# Editing a minibinder against serine acetyltransferase

The target is serine acetyltransferase from Methylobacterium.

Target sequence: MAELRRLLAADFARVLRQTTGGKPTSRLRRLMHLTLPAMQVAICHRTAHLLYGRGWRRSAALVSDLSLRLTGASLHPGSSIGPGLFVPHPARVVFCASAGTDLILLPGTLVGPRDWVFPGQPFPADAPRLGDGVVVGAHAAIQGAVTVGAGATIGIGVCTLRDVPAGTVTMLAQRQIRSLQAGPEGADAA

Starting binder: SKSGFNMTEDELFDWIIETREEAAGAKLSKDLVKKFKKIFSKLFKVLKPSGDDKEFFYNFVKEYAGNSPFFYAFFFVAEAFLKAN

The predicted pose of the binder on its target:
Amino acid sequence: MAELRRLLAADFARVLRQTTGGKPTSRLRRLMHLTLPAMQVAICHRTAHLLYGRGWRRSAALVSDLSLRLTGASLHPGSSIGPGLFVPHPARVVFCASAGTDLILLPGTLVGPRDWVFPGQPFPADAPRLGDGVVVGAHAAIQGAVTVGAGATIGIGVCTLRDVPAGTVTMLAQRQIRSLQAGPEGADAA
Amino acid sequence: SKSGFNMTEDELFDWIIETREEAAGAKLSKDLVKKFKKIFSKLFKVLKPSGDDKEFFYNFVKEYAGNSPFFYAFFFVAEAFLKAN
Repeated sequence: MAELRRLLAADFARVLRQTTGGKPTSRLRRLMHLTLPAMQVAICHRTAHLLYGRGWRRSAALVSDLSLRLTGASLHPGSSIGPGLFVPHPARVVFCASAGTDLILLPGTLVGPRDWVFPGQPFPADAPRLGDGVVVGAHAAIQGAVTVGAGATIGIGVCTLRDVPAGTVTMLAQRQIRSLQAGPEGADAA
Repeated sequence: SKSGFNMTEDELFDWIIETREEAAGAKLSKDLVKKFKKIFSKLFKVLKPSGDDKEFFYNFVKEYAGNSPFFYAFFFVAEAFLKAN
């Protein structure tokens, strides 16, 4: 229980920093922020993970399924996630991995092993491993037994099946953009 | 109108309930509304929110009106806060 409270306090502090910019916040506003979807995900996952660690896998799976119902996020109960979890818009987030501190999961992210594991099954040995301060961009995917180094950002829509070095940003290939307002003389003049 | 934010506590509570019932397409039970009103009144008596805080609360509820977990979580959290204080 003390560990659960410690993790949730860190998660809440992260949510407040992200939503208020670190400004002083009245008690009413703090209560309102505690009810956000980001906190709903954190509370559900930290509870499910506690139950999982105690060997209560069926109960842990039920809590994870409740989180899916409430928020749209499915985090495998066996997922070990450091303090400061921030999932601002949990719609269609699926997560089965380990992560360090200050993890950010944006909407539509898919992080897990290549072969899907449901919440009632054991945490897989081939899950991804994310370092501290990783950001998973909207609609990005990380699949398989890959390592994502500390401070890495997985860009919007990127699917990675290979290790990502620390402190790097993955991104999709840049599209060519040209003006259509110029005639042939001006077209492609980049 | 929320301009100049002058809703009474009772008006704000009624608006919250109506907003939830509209989003759900169903009436809340009378017993549940009565319980929620007791919690809401006690919370505002303890916190004595400023006009700015009331306006923030109004806008926050308006933004999340369609989120069922937000609605019930607020009253759960408010009740827990009141027991702790």

Nothing here is measured in a lab: all structures and outcomes are computed predictions.

## V77N and F81E

Q: What happens when the binder's helix 4 takes the polar edits V77N and F81E?

A: Computed binding goes down, so the start remains the best design so far. V77 rests against target L31, L34 and T35, and F81 against L31. The variant cannot be placed reliably, perhaps because polar groups suit these leucines poorly.

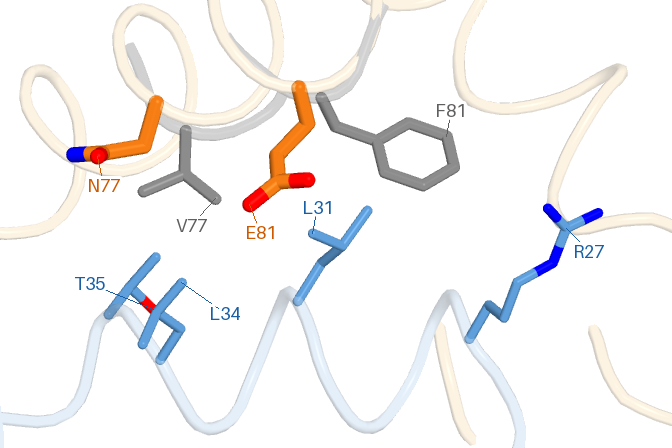
V77N and F81E laid onto the earlier pose, with old side chains gray, new ones orange and target R27, L31, L34 and T35 blue. Throughout, dashed lines are the polar contacts of just the one model drawn; the discussion ignores those that don't recur across predictions.

## F57M and F81Y

Q: How does the binder fare with F57M in helix 3 and F81Y in helix 4?

A: It is predicted to bind much more tightly, and both edits are kept. The flexible M57 retains phenylalanine's contacts with target L28 and M32. Y81 still lies against target L31 and adds a hydrogen bond to R27, although binder V77 loses target T35. Either edit could account for the gain.

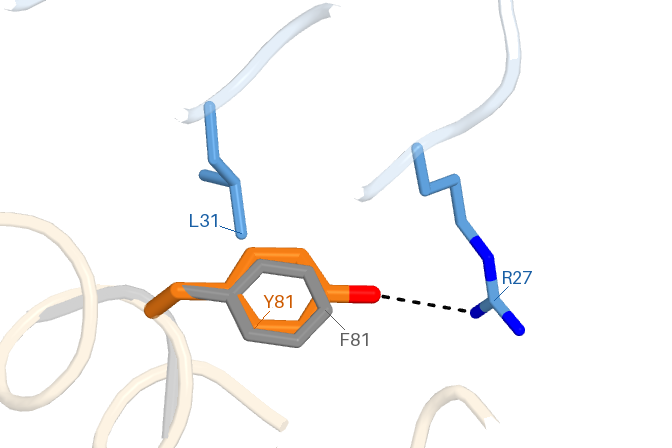
F81Y beside target R27 and L31.

## D52Q and Y81I

Q: What do D52Q in helix 3 and Y81I in helix 4 do?

A: Computed binding falls sharply against the best design so far, and both are dropped. D52 makes a backbone hydrogen bond to target R29, while Y81 engages target R27 and L31. Isoleucine lacks tyrosine's reach and hydroxyl, which may matter, but no dependable pose emerges to check this.

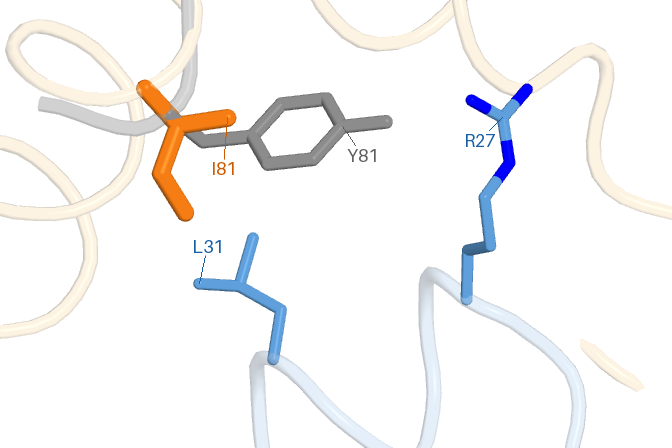
Y81I near target R27 and L31.

## Y64I and F74S

Q: What follows from replacing two binder rings through Y64I and F74S?

A: The pair is expected to reduce affinity greatly and is discarded. Y64 in helix 3 touches target L36, and F74 in helix 4 covers target L28 and M32. The variant's placement is uncertain, but a small polar serine probably cannot cover that greasy patch.

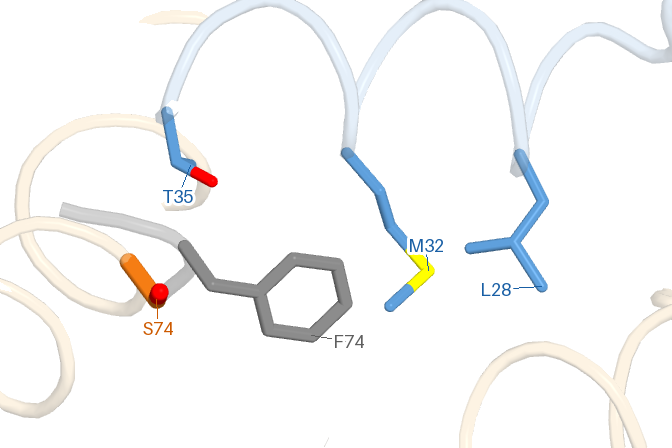
F74S with target L28, M32 and T35.

## P69A and F70V

Q: How does helix 4 respond to P69A and F70V?

A: Computed binding goes up substantially, making this the best design so far. A69 keeps proline's contact with target L70 and adds a backbone hydrogen bond to Q40, plausibly because alanine has the backbone NH that proline lacks. Binder V70 reaches target P37 as well as T35, and binder V77 regains T35. The two edits' shares cannot be separated.

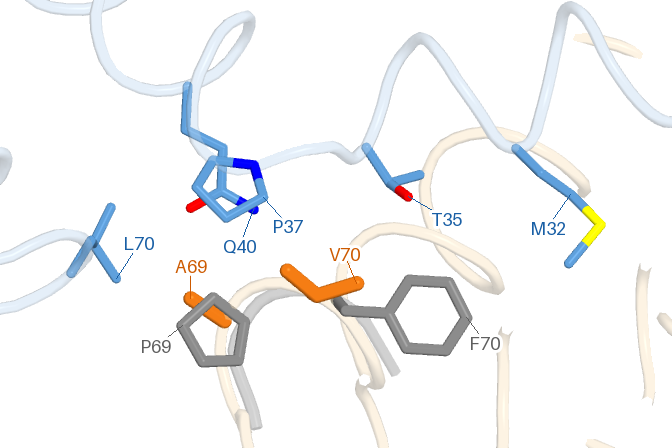
P69A and F70V among target M32, T35, P37, Q40 and L70.

## F60I and Y81S

Q: With F57M, P69A, F70V and F81Y in place, what is the effect of F60I and Y81S?

A: The variant is predicted to bind more weakly and is set aside. Like phenylalanine, I60 meets target M32 and L36. Y81 now leans on target L31 without its earlier hydrogen bond, and S81 only grazes R27 and L31. Thinner packing there is a possible cause.

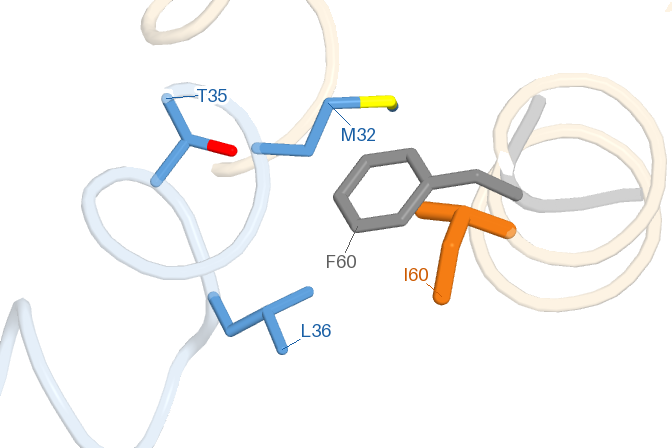
F60I facing target M32, T35 and L36.

## F56Y and Y64H

Q: What comes of the aromatic swaps F56Y and Y64H in helix 3?

A: They are computed to be unfavorable, and neither stays. Y56 preserves packing against target R29, M32 and H33 and adds a hydrogen bond to H33. However, the smaller H64 holds target L36 but loses P37, while binder A69 and V77 lose their links to target Q40 and T35. The extra bond apparently cannot compensate.

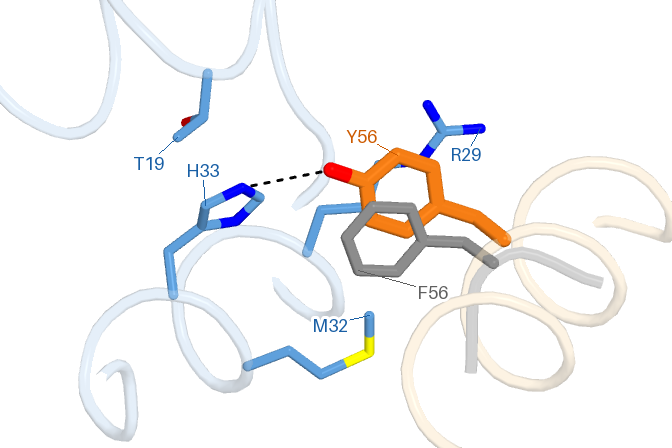
F56Y alongside target R29, M32 and H33.

## D53T and F60W

Q: How do D53T and F60W, also in helix 3, compare with the best design so far?

A: Computed binding declines, so both are rejected. D53 forms a hydrogen bond to target S26 and a salt bridge with R29, whereas neutral T53 merely rests against target L28 and R29. The bulkier W60 keeps target M32 but loses L36. Lost charge pairing and a poorer fit may both contribute.

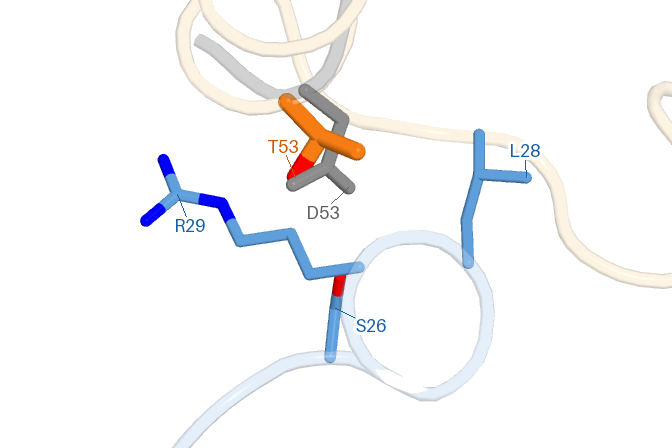
D53T next to target S26, L28 and R29.

## L43I and F56L

Q: What about L43I in helix 2 together with F56L?

A: Predicted affinity drops steeply, and neither edit is kept. Binder position 43 only brushes the target before and after. L56 retains target R29 and M32 but loses H33. Binder D52 and D53 lose their polar links to target R29, and binder V77 leaves target L31. The ring at 56 may help seat its neighbors.

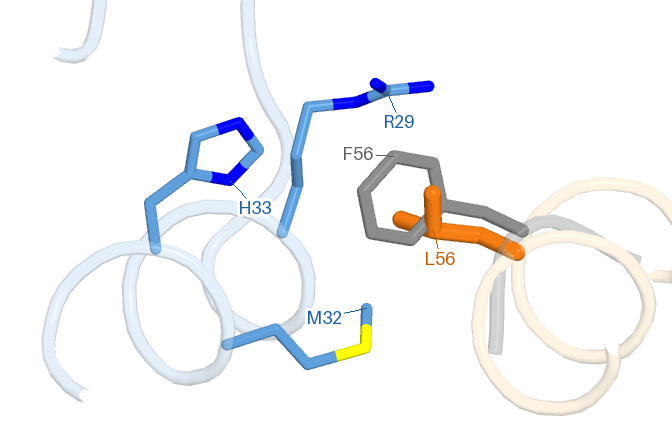
F56L against target R29, M32 and H33.

## F56D and F60L

Q: What happens when helix 3 carries F56D and F60L?

A: This variant is predicted to bind far more weakly and goes no further. D56 forms a salt bridge with target R29 but gives up M32 and H33, while L60 keeps only target M32. The binder also loses the D53 salt bridge and the backbone bonds at D52 and A69. A new charge pair seems a poor trade for broad packing.

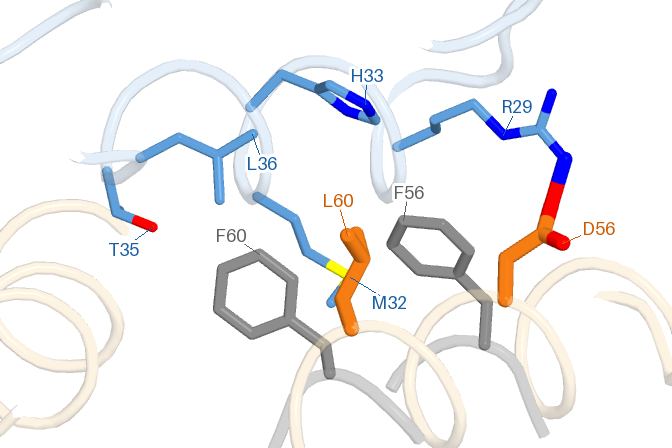
F56D and F60L with target R29, M32, H33 and L36.

## A69L and F74A

Q: In helix 4, A69L adds bulk and F74A removes it. What is the net result?

A: The combination is computed to be strongly unfavorable and is dropped. L69 touches target Q40 and L70 but lacks alanine's backbone hydrogen bond. A74 gives up target L28 and M32 and scarcely reaches T35, probably leaving a hydrophobic gap. That fits the F74S variant, though neither isolates position 74.

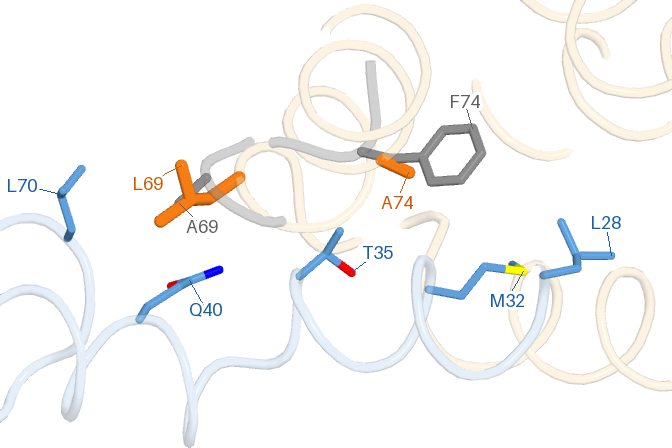
A69L and F74A among target L28, M32, T35, Q40 and L70.

## F56Y and V70P

Q: How does F56Y fare when paired with V70P?

A: Computed binding goes down, leaving the best design so far unchanged. Y56 again bonds to target H33. V70 sits against target T35 and P37, but P70 only skims T35 and Q40. The backbone bonds at binder D52 and A69 vanish, as does V77's contact with target T35. Proline may distort helix 4, although F56Y could share the blame.

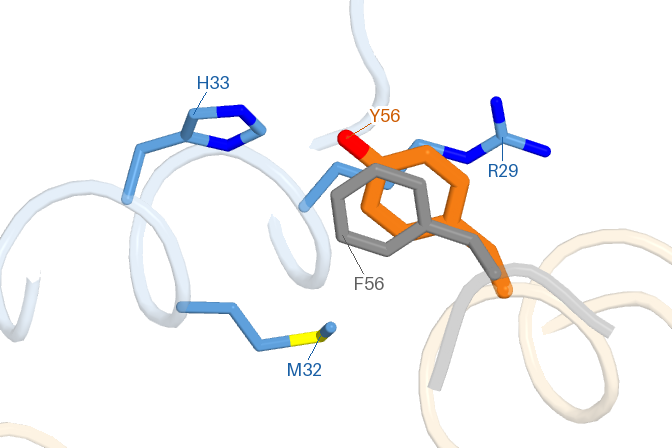
F56Y near target R29, M32 and H33.

## L43I and V70S

Q: What does L43I do in combination with V70S?

A: These edits are expected to reduce affinity and are not carried forward. I43 gains firmer contact with target L31. S70 hydrogen-bonds to target Q40 and the T35 backbone but loses P37, while binder A69 and V77 lose their links to target Q40 and T35. Valine's nonpolar packing may be worth more than serine's bonds.

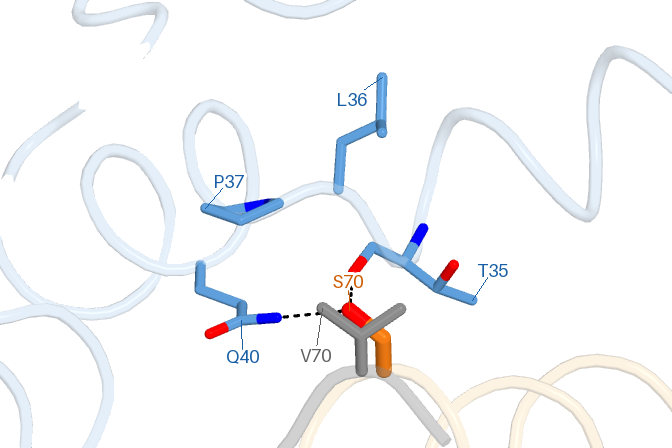
V70S beside target T35, L36, P37 and Q40.

## A69E and A73L

Q: What if two alanines in helix 4 grow, through A69E and A73L?

A: The variant is predicted to bind more weakly, so the alanines stay. E69 keeps target L70 but loses the bond to Q40. L73 extends from target T35 to Q40, while binder Y64 and V77 lose target P37 and T35, respectively. The added bulk may nudge the surfaces apart.

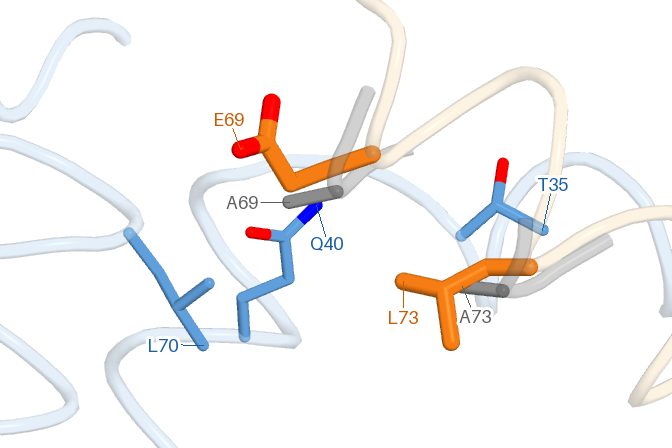
A69E and A73L facing target T35, Q40 and L70.

## A69N and A73N

Q: How do A69N and A73N fare at the same positions?

A: Computed binding falls a long way, and both are discarded. N69 and N73 keep contact with target L70 and T35, respectively, and hydrogen-bond to their backbones. The bond to target Q40 disappears, and binder F74 shifts from target L28 to T35. The contacts hardly explain so large a loss, though stripping water from two amides may be costly.

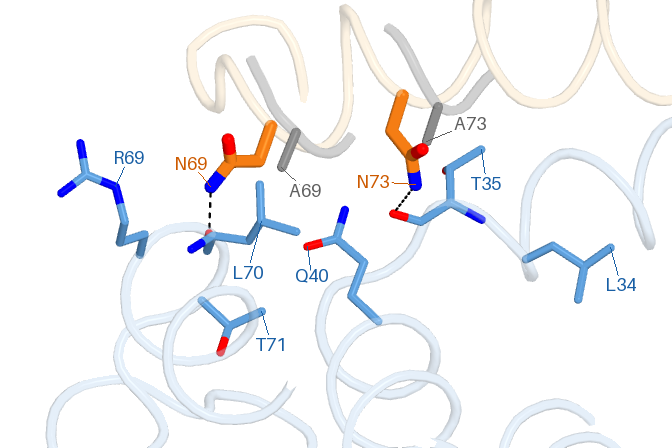
A69N and A73N with target T35, Q40 and L70.

## The design with F57M, P69A, F70V and F81Y

The best design overall carries these four edits. Its interface is modelled with confidence, and it is predicted to bind much more tightly than the start.

Final binder: SKSGFNMTEDELFDWIIETREEAAGAKLSKDLVKKFKKIFSKLFKVLKPSGDDKEFMYNFVKEYAGNSAVFYAFFFVAEAYLKAN

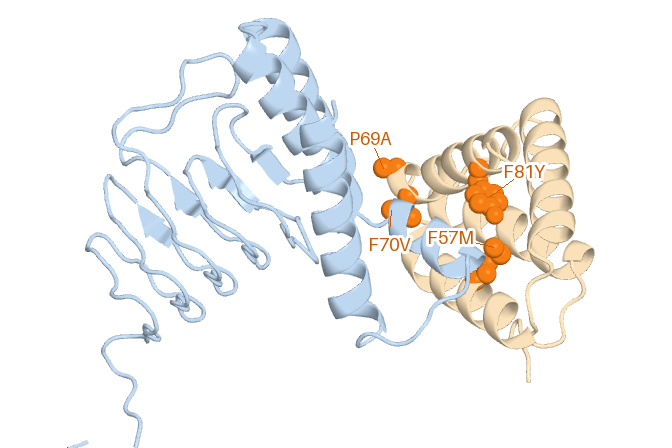
The final complex, with the target pale blue, the binder pale orange and the side chains from F57M, P69A, F70V and F81Y as orange spheres.

## What this target wants from a binder

The predictions favor a largely nonpolar face on binder helices 3 and 4, covering target L28, L31, M32, T35, L36 and P37. Because the edits come in pairs, preferences at single positions are inferences.

On the binder, the favored pattern has rings at F56, F60, Y64, F74 and Y81, methionine at 57, and compact side chains at A69, V70, A73 and V77. Aspartate at 53 complements target S26 and R29, while binder positions 52 and 69 make backbone hydrogen bonds to target R29 and Q40.

The predictions argue against shrinking the rings, enlarging position 60 or the two alanines, neutralizing D53, and putting proline at 70 or polar side chains at 70 and 77. Several variants gain a hydrogen bond or salt bridge yet lose computed binding, so a new polar contact should be weighed against the contacts it displaces.